Fitting an antibody to a DUF1840 protein

A surface that mixes exposed backbone, greasy side chains and charges of both signs is an awkward thing to bind. A partner must cover the greasy parts while replacing the water it strips from the polar ones. That is the problem at this site on a DUF1840 domain-containing protein from Pseudomonadota, where strands, helices and loops meet. Every structure and outcome here is a computational prediction, with nothing measured at the bench.

The target: MVTQFSCSSSSTFIVTKDLAPIIFKTIEKEALSEGIILNHEFDASLSALKKIAELDIQTDGNIPLSVRFYPLIQMINVAKSSNDKFILWKSLR

The starting antibody Fv: VH: EVKLVESGGGLVQPGGSLKLSCAASGITLGDYLMSWVRQTPEKRLEWVAYIEPDSSKTYYPDTVKGRFTISRDNAKNSLYLQMSSLRSEDTAMYYCARLVLYVYLDDDTDVWGAGTTVTVSS VL: DIQMTQSPSSLSASLGGKVTITCKASQDISDDLAWYQHKPGKGPRLLIQYADFLQPDIPSRFTGSGSGRDYSFSISNLEPEDIAIYYCLQLYRGLTFGGGTQLEIK

This is the structural model for those sequences.
């Protein structure tokens, strides 16, 4: 299942079915079919994504996690600066 | 509206050096993952380098590692590829690109230039 | 490294017809495959990602399918502007392009 991430201040993007579980583990969310990242969770989520990316922990080979996490990291950064309330995710078929 | 223009290609002898440039308009290059991709005379496409949006981290395949350096100048909104120790197999059309490694639902964000030709020949 | 075997290397078809191009990966790539169109004098254009997800503004006559190691790309109702080289790209582990398919209209 590919997963869609959306926020009012950023373009919606989709991640692969292999990447989504890695993201949920990193930001400490259950792998539910839909959910949210709340505004007060943005800093912790961003810090966790950046930390894992900097440690260069590879789960799928040669493409580094810093590259694969980039769209979510950018979405959180923009959501912070725009003072958005949350980021949504939803599983797509 | 968004445009990437490569320049700096040309004829160079084996062992030589060349610096490619990519000028962007309609997009702020520093905000994006940027890459160089080449098309060989045999019409094969190969990635050559990546640079991260907000750091100096760079990535290369083994075929060019140690010989090529990707960089950017945010003040000039430009991307560069410094090539050294050039070999005949480096002959190709070189493209500056923002490769989309995932799908954006709102817009197509995969952007490529028209390319610049590098010929490595004696 | 993942190898991508693209077939055929060249293809000739009639206007209004249908063509199919295949890519076979050396291992399962979990649908992390894109299709590109490349015309002389321009950069490559992304058509399809995740095996079958059509990009915005790309006509529905372009389709992709497949899973695991075996992927297909089709163009129906061929038009003169479809003359190009087509490439698959796996993004599962590293980046590997297929060898390309030159499409000609006879």
């Amino acid at each position: 299942m590919v997963t869609q991430f959306s926020c009012s201040s950023s373009s919606t993007f989709i991640v692969t079915k292999d990447l989504a579980p890695i993201i949920f583990k990193t930001i400490e969310k259950e792998a539910l079919s839909e959910g949210i990242i709340l505004n007060h969770e943005f800093d912790a989520s961003l810090s966790a994504l950046k930390k894992i990316a900097e440690l260069d922990i590879q789960t799928d080979g040669n493409i580094p996690l810093s590259v694969r996490f980039y769209p979510l990291i950018q979405m959180i950064n923009v959501a912070k600066s725009s003072n958005d309330k949350f980021i949504l995710w939803k599983s797509l078929r | 509206e968004v445009k990437l223009v490569e320049s700096g290609g040309g004829l160079v002898q084996p062992g030589g050096s060349l610096k490619l440039s990519c000028a962007a308009s309609g997009i702020t290059l520093g905000d994006y993952l940027m890459s160089w991709v080449r098309q060989t005379p045999e019409k094969r496409l190969e990635w050559v380098a990546y640079i991260e949006p907000d750091s100096s981290k760079t990535y290369y395949p083994d075929t060019v590692k140690g010989r090529f350096t990707i960089s950017r100048d945010n003040a000039k909104n430009s991307l560069y590829l410094q090539m050294s120790s050039l070999r005949s197999e480096d002959t190709a059309m070189y493209y500056c690109a923002r490769l989309v490694l995932y799908v954006y639902l709102d817009d197509d964000t995969d952007v490529w230039g028209a390319g610049t030709t590098v010929t490595v020949s004696s | 490294d993942i190898q991508m075997t693209q077939s055929p290397s060249s293809l000739s078809a009639s206007l209004g017809g249908k063509v199919t191009i295949t890519c076979k990966a050396s291992q399962d790539i979990s649908d992390d495959l894109a299709w590109y169109q490349h015309k002389p004098g321009k950069g490559p254009r992304l058509l399809i990602q995740y095996a079958d997800f059509l990009q915005p503004d790309i006509p529905s006559r372009f389709t992709g399918s497949g899973s695991g190691r075996d992927y297909s790309f089709s163009i129906s109702n061929l038009e003169p502007e479809d003359i190009a080289i087509y490439y698959c790209l796996q993004l599962y582990r590293g980046l590997t392009f297929g060898g390309g398919t030159q499409l000609e209209i006879k």

Numbering runs sequentially along each chain. Antibody residues are marked heavy or light, and all others belong to the target. Each design is compared with the incumbent, the best so far, beginning with this Fv.

Heavy Asp106 rests on Ser11 and hydrogen-bonds to the Thr12 backbone, while light Leu91 grazes Ile63 and Arg68. Would the antibody bind better or worse after heavy p.Asp106Glu + light p.Leu91Trp? Better, by prediction, and this becomes the incumbent. The glutamate keeps the hydrogen bond and leans on Thr12, the tryptophan makes only glancing contacts, and light Phe53 now reaches Arg93. Neither swap can claim the gain alone.

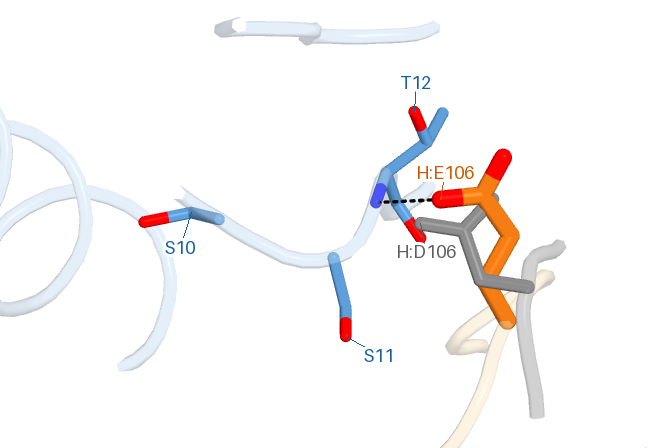
Heavy p.Asp106Glu beside Ser11 and Thr12, with the old side chain gray, the new one orange and target residues blue. These views use one predicted model apiece and draw its polar contacts as dashes; the description keeps to bonds found in a majority of the models.

Light Phe53 lies against Ile14 and Arg93. Does light p.Phe53His give the target a stronger partner? No, a much weaker one in the model. Histidine keeps Ile14 but loses Arg93, suggesting that a smaller, more polar ring covers this patch poorly.

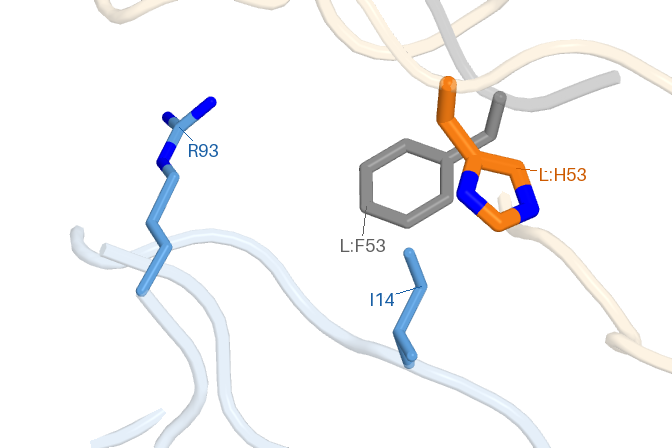
Light p.Phe53His with Ile14 and Arg93.

Heavy Glu106 holds Thr12, and light Asp52 forms a salt bridge with Arg93. Is the interaction likely to be reinforced by heavy p.Glu106Asp + light p.Asp52Ser? No, it is predicted to be undermined. The restored aspartate still bonds to Thr12, while serine offers Arg93 only a neutral hydrogen bond. The lost charge pair is a plausible cause, though it is not tested alone.

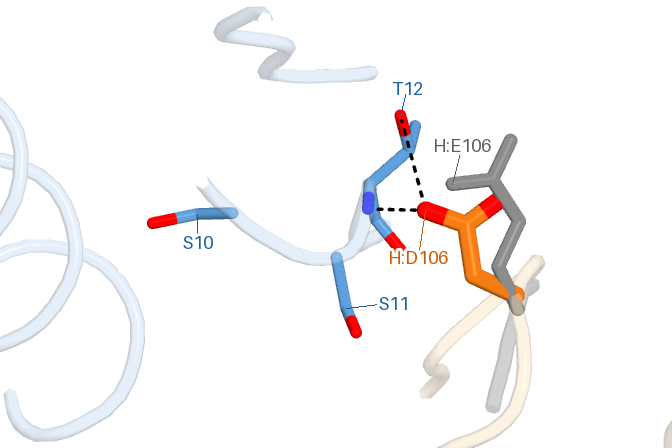
Heavy p.Glu106Asp near Ser11 and Thr12.

Heavy Leu101 just brushes Ile63, as light Tyr92 does Asp18. With heavy p.Leu101Phe + light p.Tyr92Lys, would the complex be more or less stable? More stable, the prediction says, and both swaps carry forward. Phenylalanine settles against Ile63 and lysine forms a salt bridge with Asp18. Each suits its neighbor's chemistry, so either or both may help.

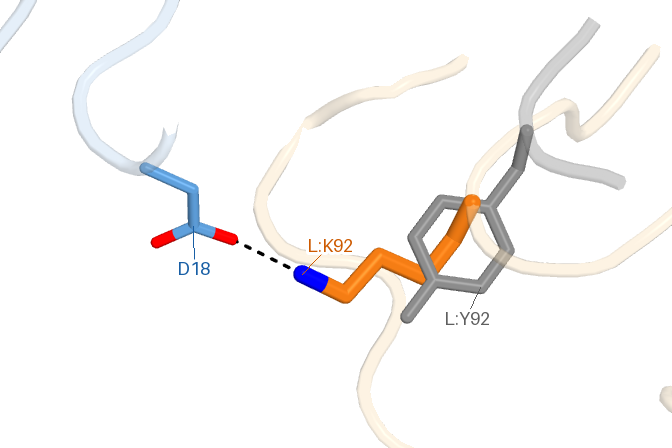
Light p.Tyr92Lys beside Asp18.

Heavy Lys57 donates a hydrogen bond to the Asp56 backbone. Would a heavy p.Lys57Arg variant beat the incumbent? Probably not; they are predicted to be even. Arginine also reaches the Glu54 backbone, but that bond may simply replace one to water.

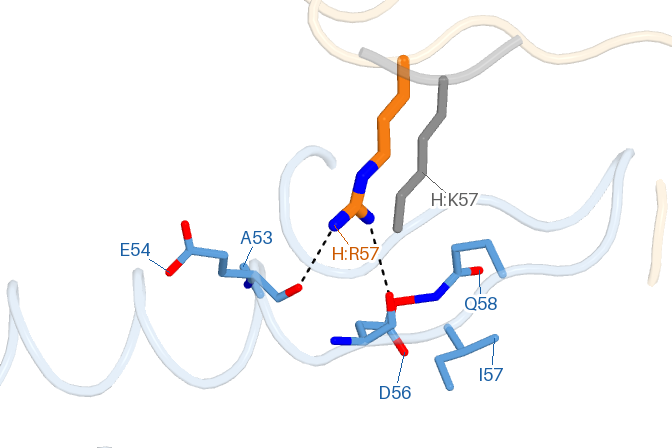
Heavy p.Lys57Arg with Glu54 and Asp56.

Light Ser30 hydrogen-bonds to Asp18, and the backbone of light Gly94 to Asn62. Is binding better or worse after light p.Ser30Asn + light p.Gly94Ser? Neither; it is expected to be similar. Asparagine gives up the Asp18 bond, while the new serine keeps the Asn62 link and adds contact with Gly61. The effects may be small or may cancel.

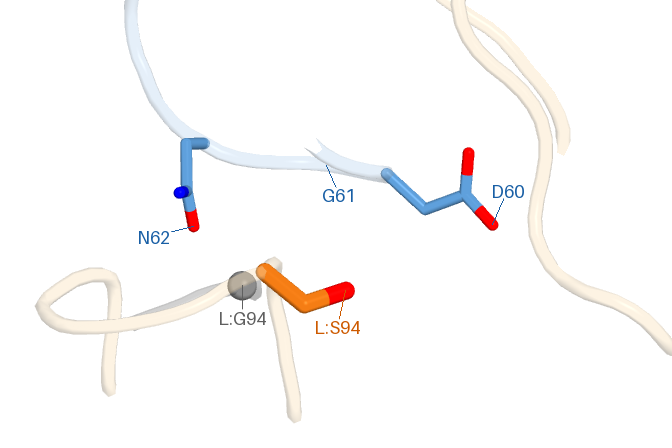
Light p.Gly94Ser alongside Gly61 and Asn62.

Heavy Tyr104 touches Ser11, Phe13 and Pro71. Does heavy p.Tyr104Leu make a stronger partner? No, an equivalent one in the model. Leucine retains only Phe13, so hydrophobic contact there may be enough in this arrangement.

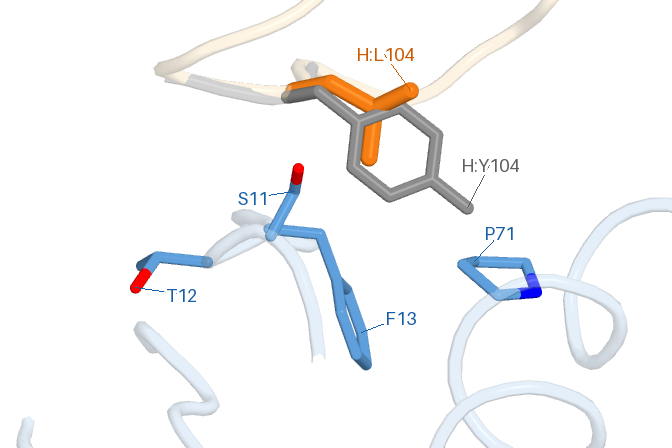
Heavy p.Tyr104Leu among Ser11, Phe13 and Pro71.

Heavy Tyr50 hydrogen-bonds to the backbone of Gly61 and Asn62 and lies against Gly61, Ile63 and Pro64. Would heavy p.Tyr50Thr reinforce the interaction? No, predicted binding falls sharply. Threonine makes no lasting contact with the target. It has a hydroxyl too, but apparently lacks the reach and the broad face this loop needs.

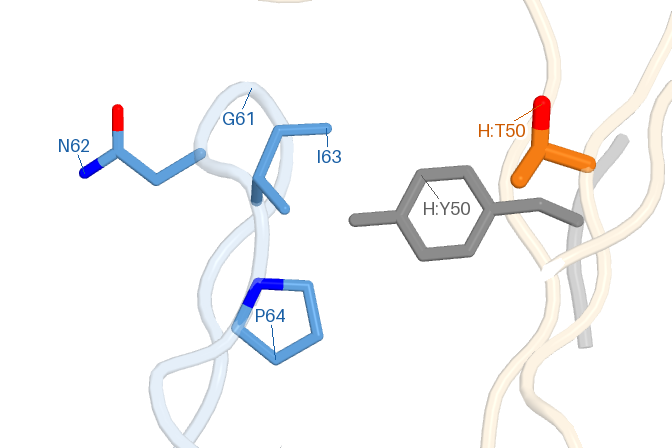
Heavy p.Tyr50Thr facing the loop from Gly61 to Pro64.

Heavy Tyr59 rests against Gln58. Would heavy p.Tyr59Phe leave the complex more or less stable? About equally stable, as computed. The ring still meets Gln58, which suggests this hydroxyl is dispensable.

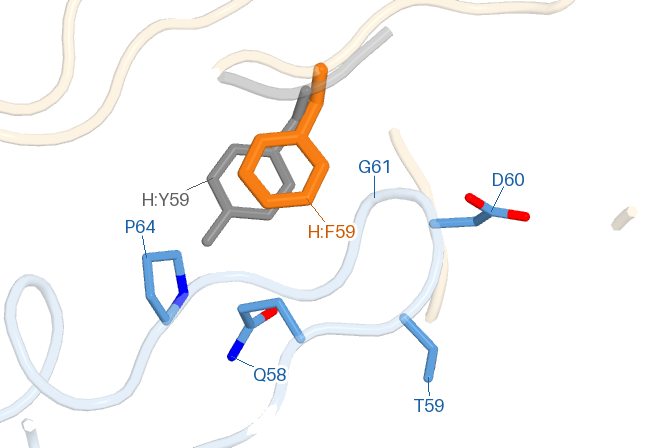
Heavy p.Tyr59Phe beside Gln58.

Heavy Phe101 covers Ile63, while heavy Leu105 contacts Thr12 and Ile14 and pairs backbone to backbone with Thr12. Could heavy p.Phe101Leu + heavy p.Leu105Gly beat the incumbent? Probably not; it is predicted to fall far short. Both replacements only skim the target, and the backbone bonds from heavy positions 103 and 105 disappear. Glycine may loosen the CDR-H3 loop, though the lost phenylalanine could share the blame.

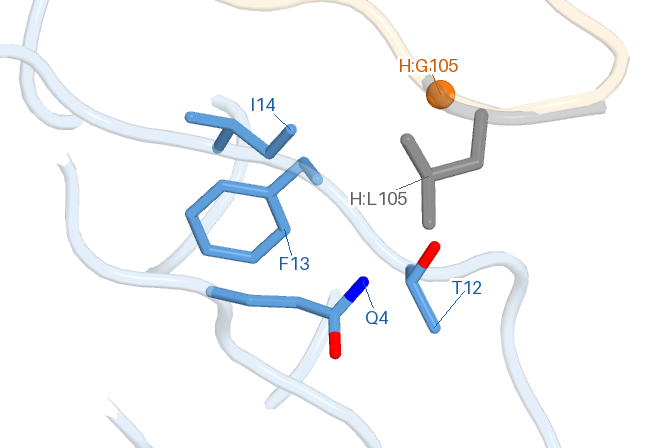
Heavy p.Leu105Gly near Thr12, Phe13 and Ile14.

Heavy Asp31 hardly reaches Tyr70, whereas heavy Tyr50 grips the Gly61 loop. Does the antibody bind better or worse with heavy p.Asp31Leu + heavy p.Tyr50Ser? Worse, according to the model. Leucine gets no more purchase on Tyr70, and serine, like threonine, loses hold of the loop. That parallel makes the missing tyrosine the likelier cause.

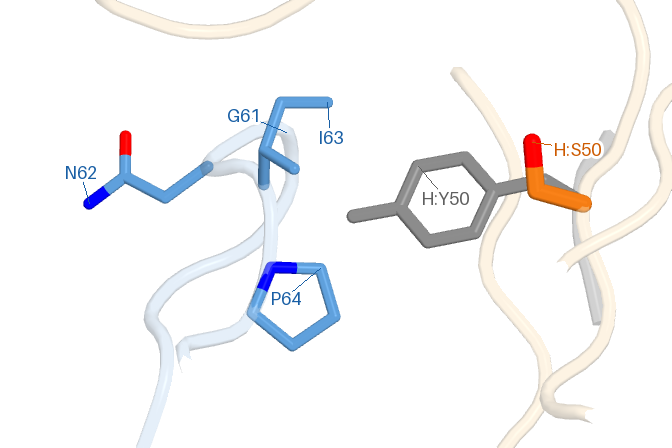
Heavy p.Tyr50Ser opposite Gly61, Asn62, Ile63 and Pro64.

Light Arg93 makes only passing contact with Asn62. Would light p.Arg93Gln give the target a stronger partner? No, a comparable one is predicted. Glutamine merely grazes Asp60 and Asn62, so neither side chain seems to contribute much at this stage.

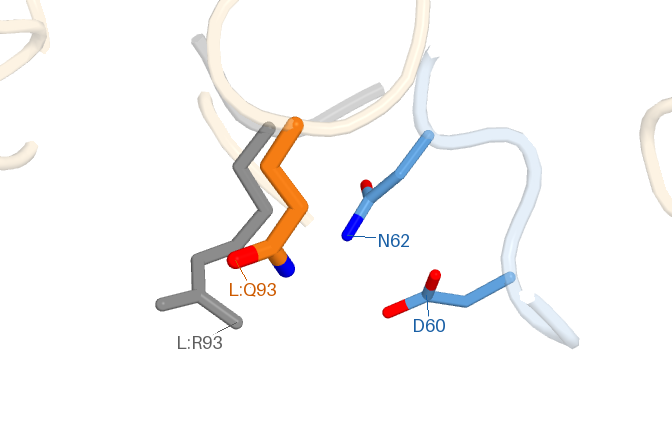
Light p.Arg93Gln near Asp60 and Asn62.

Heavy Val103 and heavy Leu105 pair their backbones with Ile14 and Thr12 respectively, and the leucine touches both residues. Is the interaction reinforced by heavy p.Val103Met + heavy p.Leu105Tyr? No, the model has it weakened. Methionine touches Ile14 and tyrosine lies over Ser11, Phe13 and Pro71, but both backbone bonds are gone. The larger side chains may pull the loop out of register with the target strand.

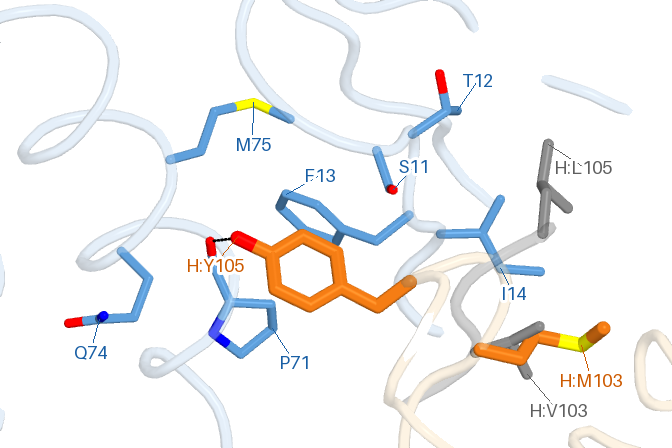
Heavy p.Val103Met + heavy p.Leu105Tyr around Thr12, Phe13, Ile14 and Pro71, with the old binder laid onto the new pose.

Light Asp32 sits close to Asp18, another negative charge. With light p.Asp32Tyr, is the complex more or less stable? Far more stable in the prediction, making this the incumbent. Tyrosine both packs against and hydrogen-bonds to Thr16, Asp18 and Arg68. This single swap probably helps twice, by removing a repulsion and filling a polar niche. Contacts shift along the heavy CDR-H3 as well.

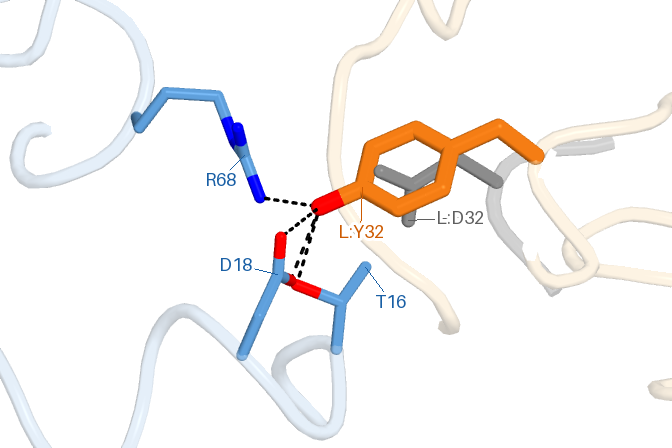
Light p.Asp32Tyr among Thr16, Asp18 and Arg68.

Heavy Tyr104 now lies on Ile14 and pairs with its backbone, while light Tyr50 covers Val2, Thr16 and Lys17 and bonds to the Lys17 backbone. Would heavy p.Tyr104Arg + light p.Tyr50Leu outdo the incumbent? Probably not; predicted binding is far weaker. Arginine is left touching Pro71 and leucine just Thr16, with both hydrogen bonds lost. Either swap could be responsible, and leucine's earlier tolerance at heavy 104 need not extend to a charged residue.

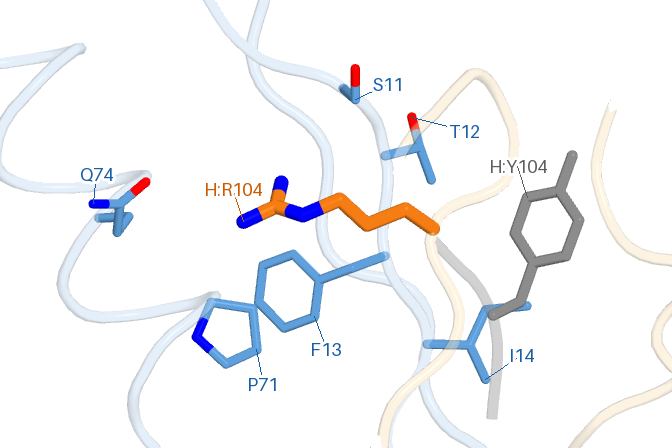
Heavy p.Tyr104Arg with Phe13, Ile14 and Pro71.

Light Phe53 now spans Val2, Ile14 and Arg93. Is binding better or worse after light p.Phe53Lys? Much worse, by prediction. Lysine keeps only Val2, and its charge may be unwelcome near Arg93. Together with the histidine result, this points to a need for a broad, nonpolar face.

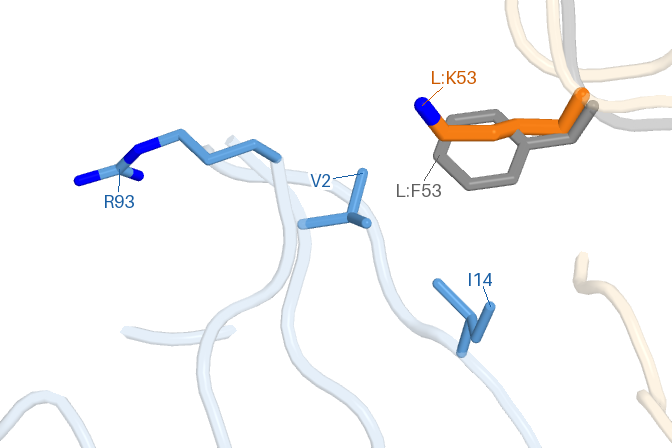
Light p.Phe53Lys with Val2, Ile14 and Arg93.

The best design overall carries heavy p.Leu101Phe + heavy p.Asp106Glu + light p.Asp32Tyr + light p.Leu91Trp + light p.Tyr92Lys. It is predicted to bind far better than the start, with a confidently modelled interface.

Its sequence: VH: EVKLVESGGGLVQPGGSLKLSCAASGITLGDYLMSWVRQTPEKRLEWVAYIEPDSSKTYYPDTVKGRFTISRDNAKNSLYLQMSSLRSEDTAMYYCARLVFYVYLEDDTDVWGAGTTVTVSS VL: DIQMTQSPSSLSASLGGKVTITCKASQDISDYLAWYQHKPGKGPRLLIQYADFLQPDIPSRFTGSGSGRDYSFSISNLEPEDIAIYYCLQWKRGLTFGGGTQLEIK

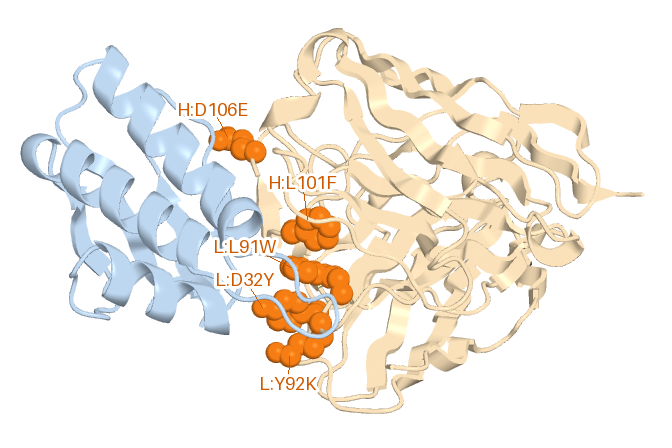
The final complex, with the target pale blue, the binder pale orange and side chains that differ from the start as orange spheres.

So what does this target want? The predictions favor aromatic side chains at three positions tested singly: tyrosine at light 32 among Thr16, Asp18 and Arg68, tyrosine at heavy 50 against Gly61 and Ile63, and phenylalanine at light 53 over Val2, Ile14 and Arg93. They also favor a heavy CDR-H3 whose residues 103 to 106 pair with the backbone from Thr12 to Ile14.

Support is less direct for heavy Phe101 on Ile63 and Val67, light Tyr50 and light Trp91 beside Thr16, and the charge pairs of light Lys92 with Asp18 and light Asp52 with Arg93, since these change only in combinations. Heavy 57 and 59 and light 30, 93 and 94 tolerate the swaps tried, with no predicted gain.

The predictions argue against an acid at light 32, small residues at heavy 50, polar or positive ones at light 53, and swaps that disturb the backbone pairing of the heavy CDR-H3.